# Fitting a nanobody to a DUF771 domain-containing protein

This site on a DUF771 domain-containing protein poses a mixed chemical problem. Its helices display tryptophan, phenylalanine and valine among lysines and glutamates, beside a short loop with exposed backbone. A binder has to cover the greasy surface without stranding the polar groups.

Target sequence: MALVWGLEEFAKETGLEKSFARDCILNNPRFVDQLDITKGGFVVYADGKGKQWYIEPERMQEFVKENWIEIFRMKVKR

Starting nanobody: EVQLVESGGGLVQPGGSLTLSCAASGFTVSSYFMAWYRQAPGKKRELVAGIFGFGKTGYMDSVKGRFTISRDNAKNSVYLQMNSLRAEDTAVYYCARVLGRRGDSDGGGVSWGQGTLVTVSS

The two are predicted to dock like this:
């Protein structure tokens, strides 16, 4: 197990597209307050200026498992 | 090219069991979030169970304890074991590779199989 995930590792390990993992999980307004380390979470958010994503793998695995219905409630085209 | 082929559907009595299979080709199932969805007549397609690339699984509440998703990486296949079946489980079941994209109204983030019909009838 990698000690720390970036966005690429997070996407790869969950089996999701990178943009989905970023936009629908990490930057999802419903989840940001739970995930952001500055708000008591466990994710260091990238800032687009050199600061990179740092995600604790085991805590993220439990998070996505616990929130999977909300993550995947999004429209699957009928 | 990506293909998903479901099998194992059929007619079963309440309380019975079925195992659905999804044979995948054109990609490695363990590299993607794989899921089973179902669609009953007149209803929207709904997520039933999923398995993440890292192996943990999720279930909708109404099937927890009755259904089990699994995969066999050597056969590049995903399974749905369905036990204690009820009339409300009657639906067409679809295997899906869910990539997902923000605003996925175009369906480009999901690959579907053709579906397999499960009918639970006394």

All structures and outcomes here are computed rather than measured, with effects judged by comparing modelled interfaces. Numbering is sequential along each chain, with no antibody scheme, and every mutation is in the binder.

Initially, binder F33, L47 and F52 gather around target W68 and F72. CDR2 makes backbone hydrogen bonds with target E13 and T14, while CDR3 reaches target E17, D23 and F72.

## Round 1: G53P

G53 in CDR2 shares a backbone hydrogen bond with target T14. In the model, G53P seems favorable to binding, and it is carried forward.

Proline rests against target E13 and T14, although the T14 bond disappears, as do backbone bonds from binder F33 and F54. Added packing and a stiffer loop may outweigh those losses.

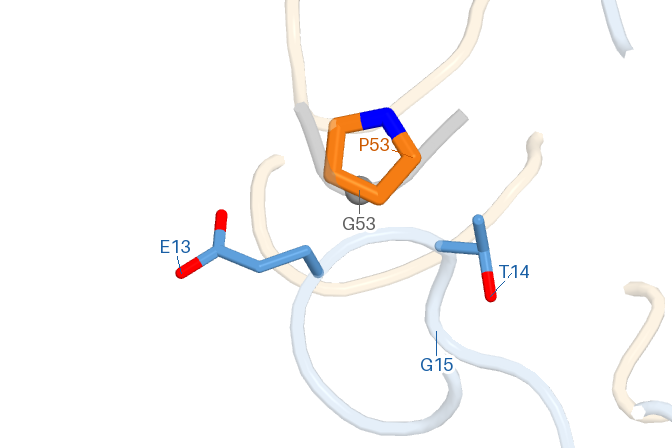
G53P beside target E13, T14 and G15, with the old side chain gray, the new one orange and target residues blue. In every panel, a dashed line is a polar contact in that particular model; a bond that most other predictions lack is treated as absent in the text.

## Round 2: F54R and Y59L

In CDR2, F54 lies against target T14, Q61 and V64, while Y59 grazes target W68. Predicted affinity for the pair is sharply down from the best design so far.

No reliable pose emerges. Putting a charge into phenylalanine's partly nonpolar seat is a plausible cause, but the two mutations cannot be separated.

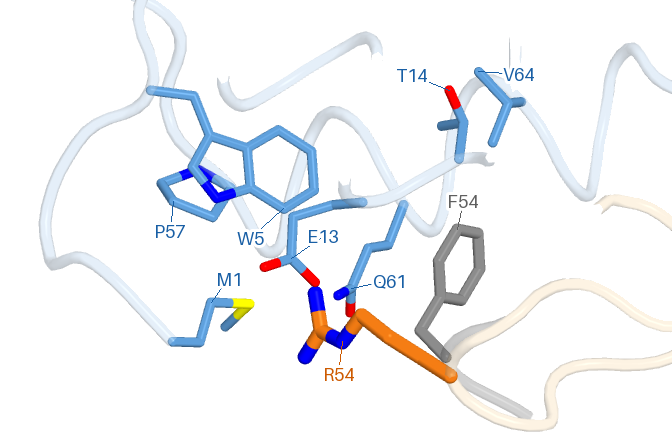
F54R overlaid on the earlier pose, near target T14, Q61 and V64.

## Round 3: G58L

G58 in CDR2 makes only glancing contact with target W68. The G58L variant is predicted to lose much of its affinity.

The model cannot place it with confidence. There may be no room for a side chain, or the backbone may need glycine's flexibility.

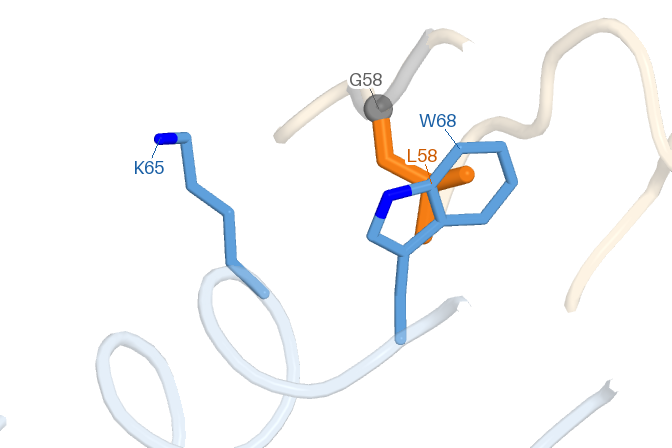
G58L overlaid on the earlier pose, near target K65 and W68.

## Round 4: V98L

V98 in CDR3 sits against target F72. V98L leaves the modelled hold looser than in the best design so far.

Leucine still meets F72, while the backbone bond to target E17 moves from binder L99 to G100. The longer side chain perhaps nudges the loop out of position.

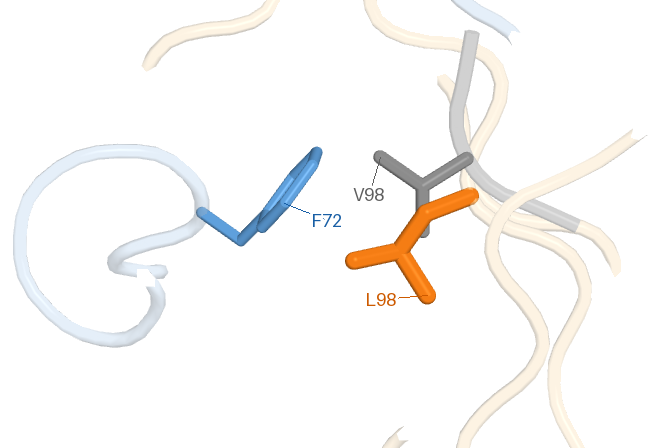
V98L beside target F72.

## Round 5: F33Y and Y59A

F33 in CDR1 contacts target W68 and F72, and binder Y59 brushes W68. The pair's predicted effect on binding is negative.

Tyrosine keeps both aromatic partners, and alanine skims target W68 and I69. Burying a hydroxyl could be costly, though either mutation might be responsible.

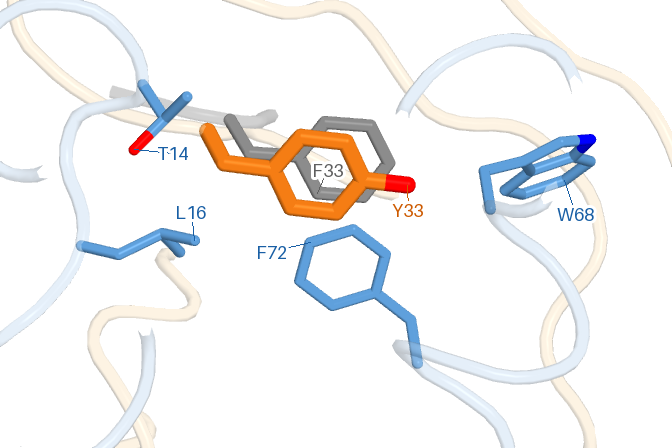
F33Y among target T14, L16, W68 and F72.

## Round 6: Y59V and G100L

Y59 scarcely reaches target W68, and G100 in CDR3 only grazes target L16 and F20. The calculation places this pair above the best design so far, so both mutations stay.

Valine remains peripheral. Leucine packs against target G15, L16 and F72 and takes over the backbone bond to target E17 from binder L99. Binder F54 also regains its bond to target E13. Leucine probably fills a hydrophobic gap, although this round alone cannot assign credit.

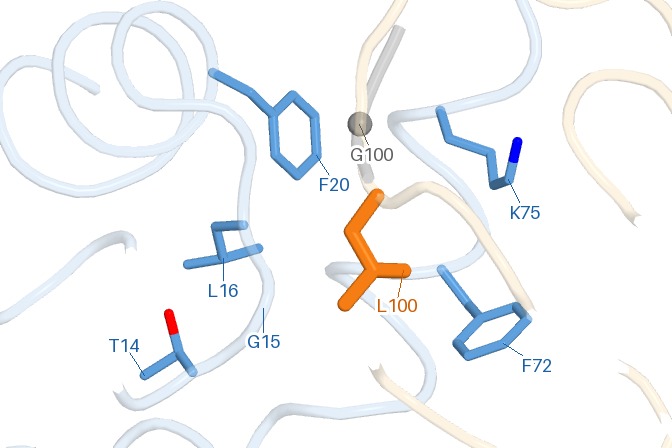
G100L among target G15, L16, F20 and F72.

## Round 7: L99D

The backbone of L99 in CDR3 now hydrogen-bonds to target K75. In the model, L99D appears strongly unfavorable to binding.

Aspartate finds no lasting partner, and binder V98 and L100 lose contact with target K75 and G15, respectively. A nearby lysine does not guarantee a salt bridge, and the charge may instead unsettle the loop.

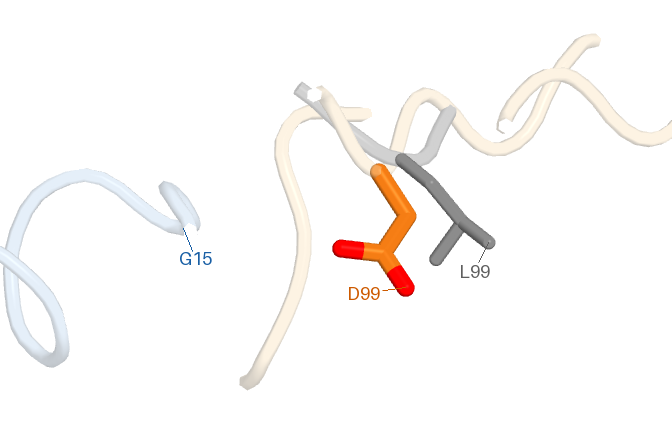
L99D near target G15.

## Round 8: G58K and G107V

G58 lightly touches target W68, while G107 in CDR3 has no consistent contact. Computed affinity drops steeply with this pair.

There is no dependable pose to inspect. The result echoes G58L and fits a need for glycine at 58, though G107V may contribute.

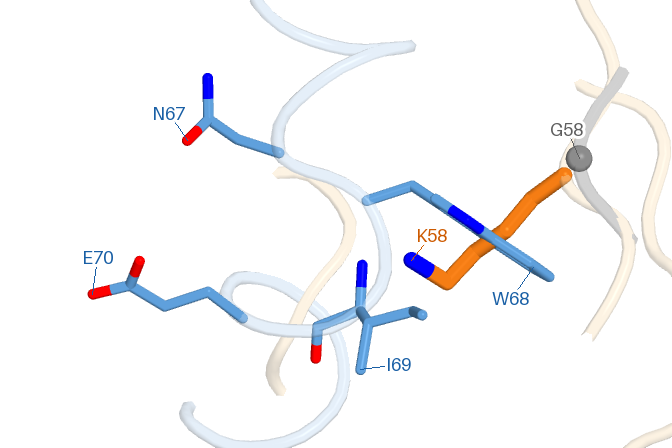
G58K overlaid on the earlier pose, near target N67, W68, I69 and E70.

## Round 9: L100G

Binder L100 contacts target G15, L16 and F72 and bonds to the E17 backbone. The L100G variant loses predicted affinity, so leucine stays.

Glycine only skims target L16, E17 and F20, and a new salt bridge from binder R101 to E17 does not compensate. Because V59 is retained, this reversal isolates leucine's benefit, which likely comes from packing.

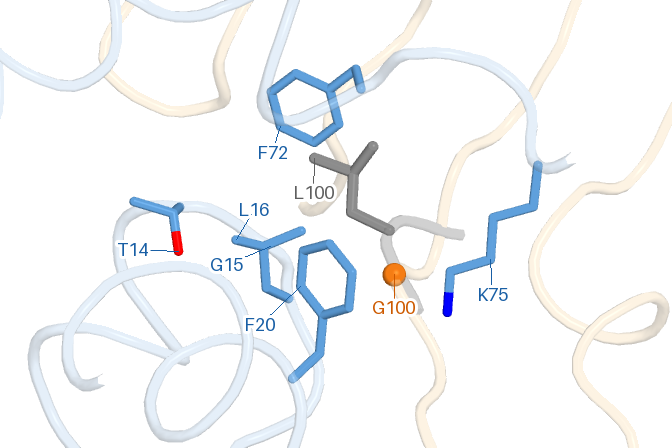
L100G among target G15, L16, F20 and F72.

## Round 10: T57Y

T57 in CDR2 just reaches target K65. T57Y leaves the predicted hold tighter and joins the best design so far.

Tyrosine touches K65 just as lightly, and binder K56 loses contact with target Q61. The contacts do not explain the gain.

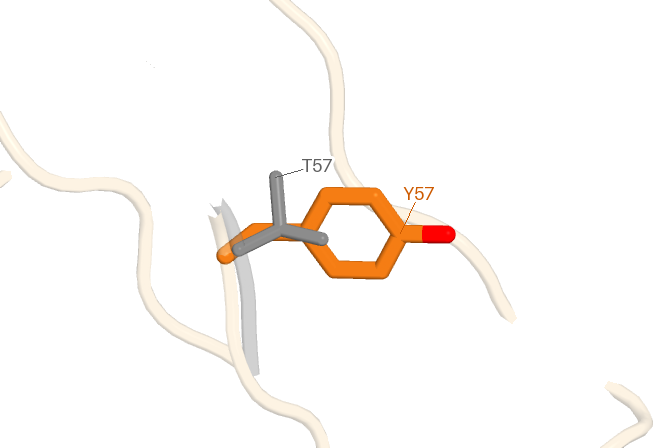
T57Y, with no target residue close enough to draw.

## Round 11: P53L and S105A

P53 nestles against target E13, T14 and G15, while S105 in CDR3 brushes target V76. The computed effect of the two mutations is negative.

Leucine keeps T14 and G15 but loses E13, alanine has no stable contact, and binder F54 loses its backbone bond. Proline may be shaping this turn, though its role is not isolated here.

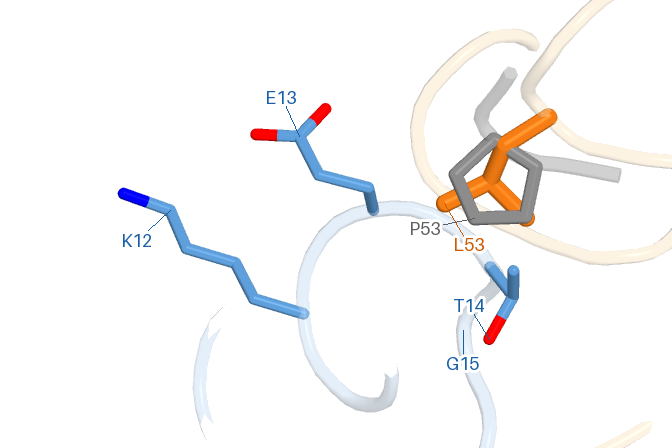
P53L beside target K12, E13, T14 and G15.

## Round 12: F33M and V59Y

F33 lies against target W68 and F72, with binder V59 at the edge of W68. The prediction puts this pair below the best design so far.

Methionine contacts target L16, I71 and F72 but gives up W68, which tyrosine only grazes. Binder V98 and L99 also let go of target K75. Together with round 5, this tentatively suggests that a plain aromatic ring suits position 33.

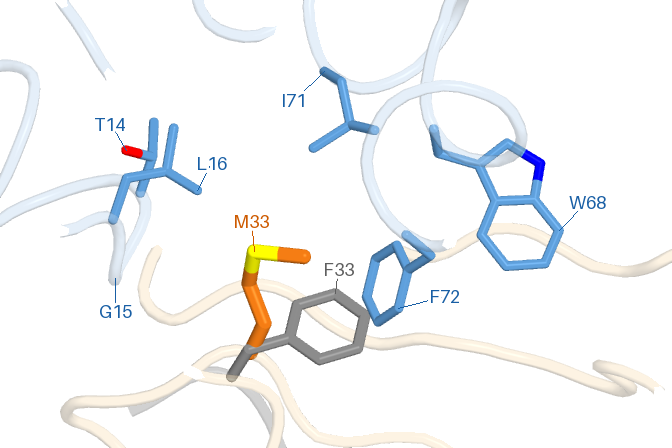
F33M among target L16, W68, I71 and F72.

## Round 13: F54R and L100Y

F54 covers target T14, Q61 and V64, and L100 covers target G15, L16 and F72. Each also makes a backbone bond. Together, the mutations look highly unfavorable to modelled binding.

As with the earlier F54R pair, no trustworthy pose results. Arginine is the common suspect, but tyrosine could also crowd leucine's pocket.

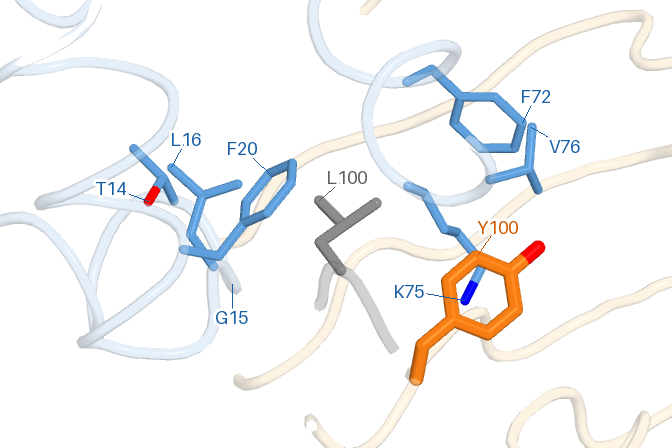
L100Y overlaid on the earlier pose, near target L16, F20, F72 and K75.

## Round 14: R102F

R102 in CDR3 leans on target F20 and C24. Expected affinity goes down with R102F.

Phenylalanine keeps both contacts and adds target D23. That acidic neighbor probably suits arginine better than a nonpolar ring, so extra contact need not help.

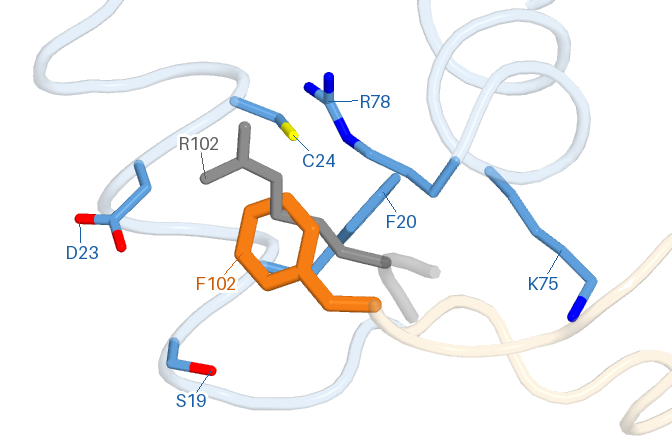
R102F near target F20, D23 and C24.

## Round 15: L100G

With Y57 now present, binder L100 still engages target G15, L16, E17 and F72. This time the L100G variant is predicted to lose affinity heavily.

Glycine again makes only faint contacts, and binder L47 and M60 lose their packing against target F72 and W68, respectively. Leucine seems to help seat the wider interface.

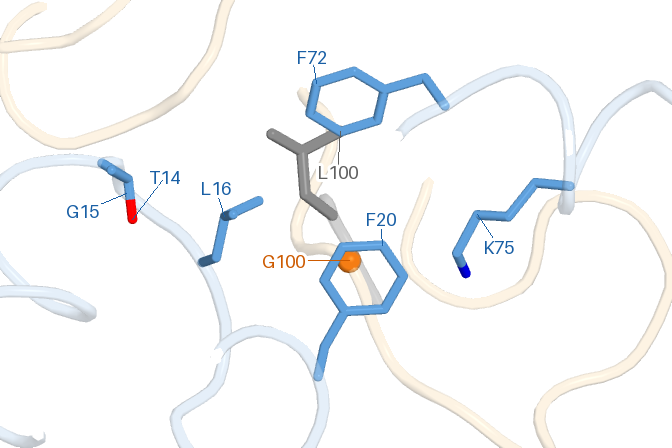
L100G beside target G15, L16, F72 and K75.

## Round 16: P53V and V59Y

P53 spans target E13 through G15, and V59 hardly touches target W68. These mutations leave the modelled grip far looser.

The pose shifts, with valine retaining only E13 and tyrosine skimming target W68 and I69. Binder M60 loses both of those residues. Removing proline's constraint may be responsible, but V59Y could share the blame.

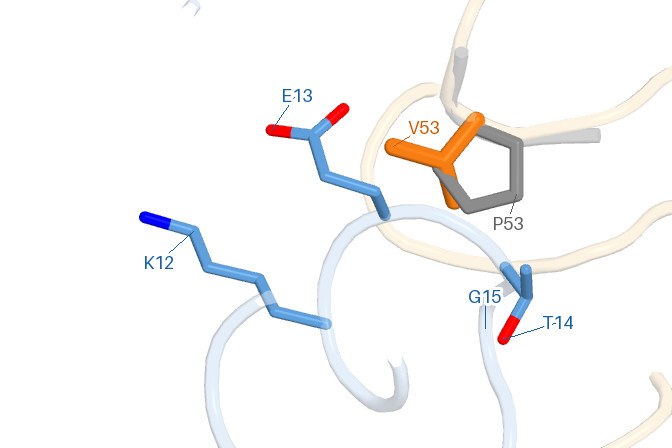
P53V beside target K12, E13, T14 and G15.

## Round 17: Y57L and D104P

Y57 grazes target K65, while D104 in CDR3 forms a salt bridge with target K75. The predicted effect on binding is strongly negative.

Leucine still grazes K65, but proline has no steady partner, and binder V98 and L99 also lose K75. Losing the charge pair plausibly releases this part of CDR3, although removing the beneficial tyrosine may matter too.

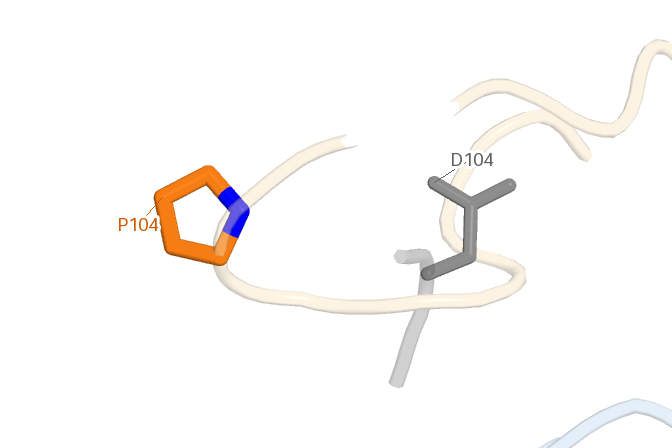
D104P with the old binder overlaid on the new pose and no target residue close enough to draw.

## Round 18: G50W

G50 in CDR2 makes slight contact with target W68. Modelling ranks G50W far below the best design so far.

Tryptophan packs against target W68 and I69, but binder F33, L47 and F54 lose target F72, W68 and V64, respectively. Its bulk probably wedges established contacts apart.

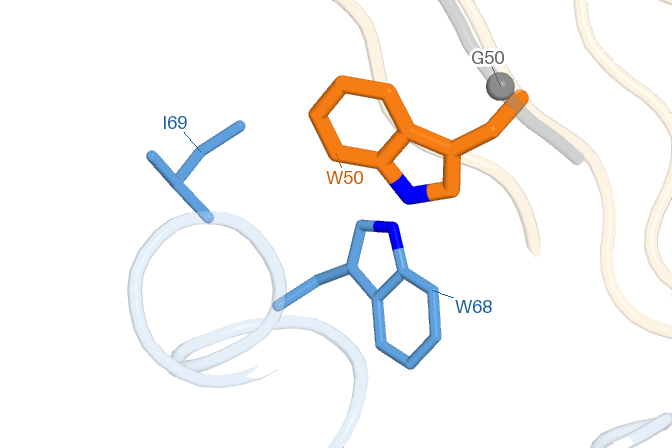
G50W beside target W68 and I69.

## The resulting design: G53P, T57Y, Y59V and G100L

The overall best comes from round 10. It is predicted to bind far better than the starting nanobody, with moderate confidence in the modelled interface.

Final sequence: EVQLVESGGGLVQPGGSLTLSCAASGFTVSSYFMAWYRQAPGKKRELVAGIFPFGKYGVMDSVKGRFTISRDNAKNSVYLQMNSLRAEDTAVYYCARVLLRRGDSDGGGVSWGQGTLVTVSS

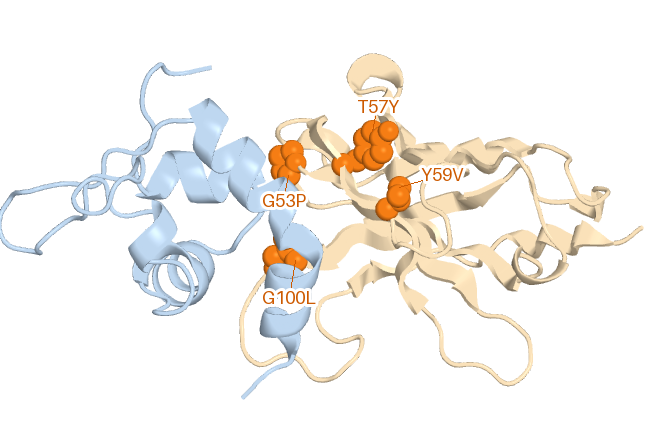
The final complex, with the target pale blue, the binder pale orange and side chains changed from the start as orange spheres.

## What this target wants

The predictions favor hydrophobic cover over target W68 and F72, supplied by binder F33, L47, F52, M60 and a compact V98. Along target E13 to E17, they favor proline at binder position 53 and leucine at 100, with F54 packing alongside. Binder Y57 helps for unclear reasons, and the contribution of V59 is unresolved.

At the rim, they favor keeping binder R102 near target F20 and D23, and probably binder D104 paired with target K75. They disfavor bulk at binder G50 and G58, leucine at 98 and aspartate at 99. Replacing binder F33 or putting arginine at 54 also looks risky, though that evidence comes only from paired mutations.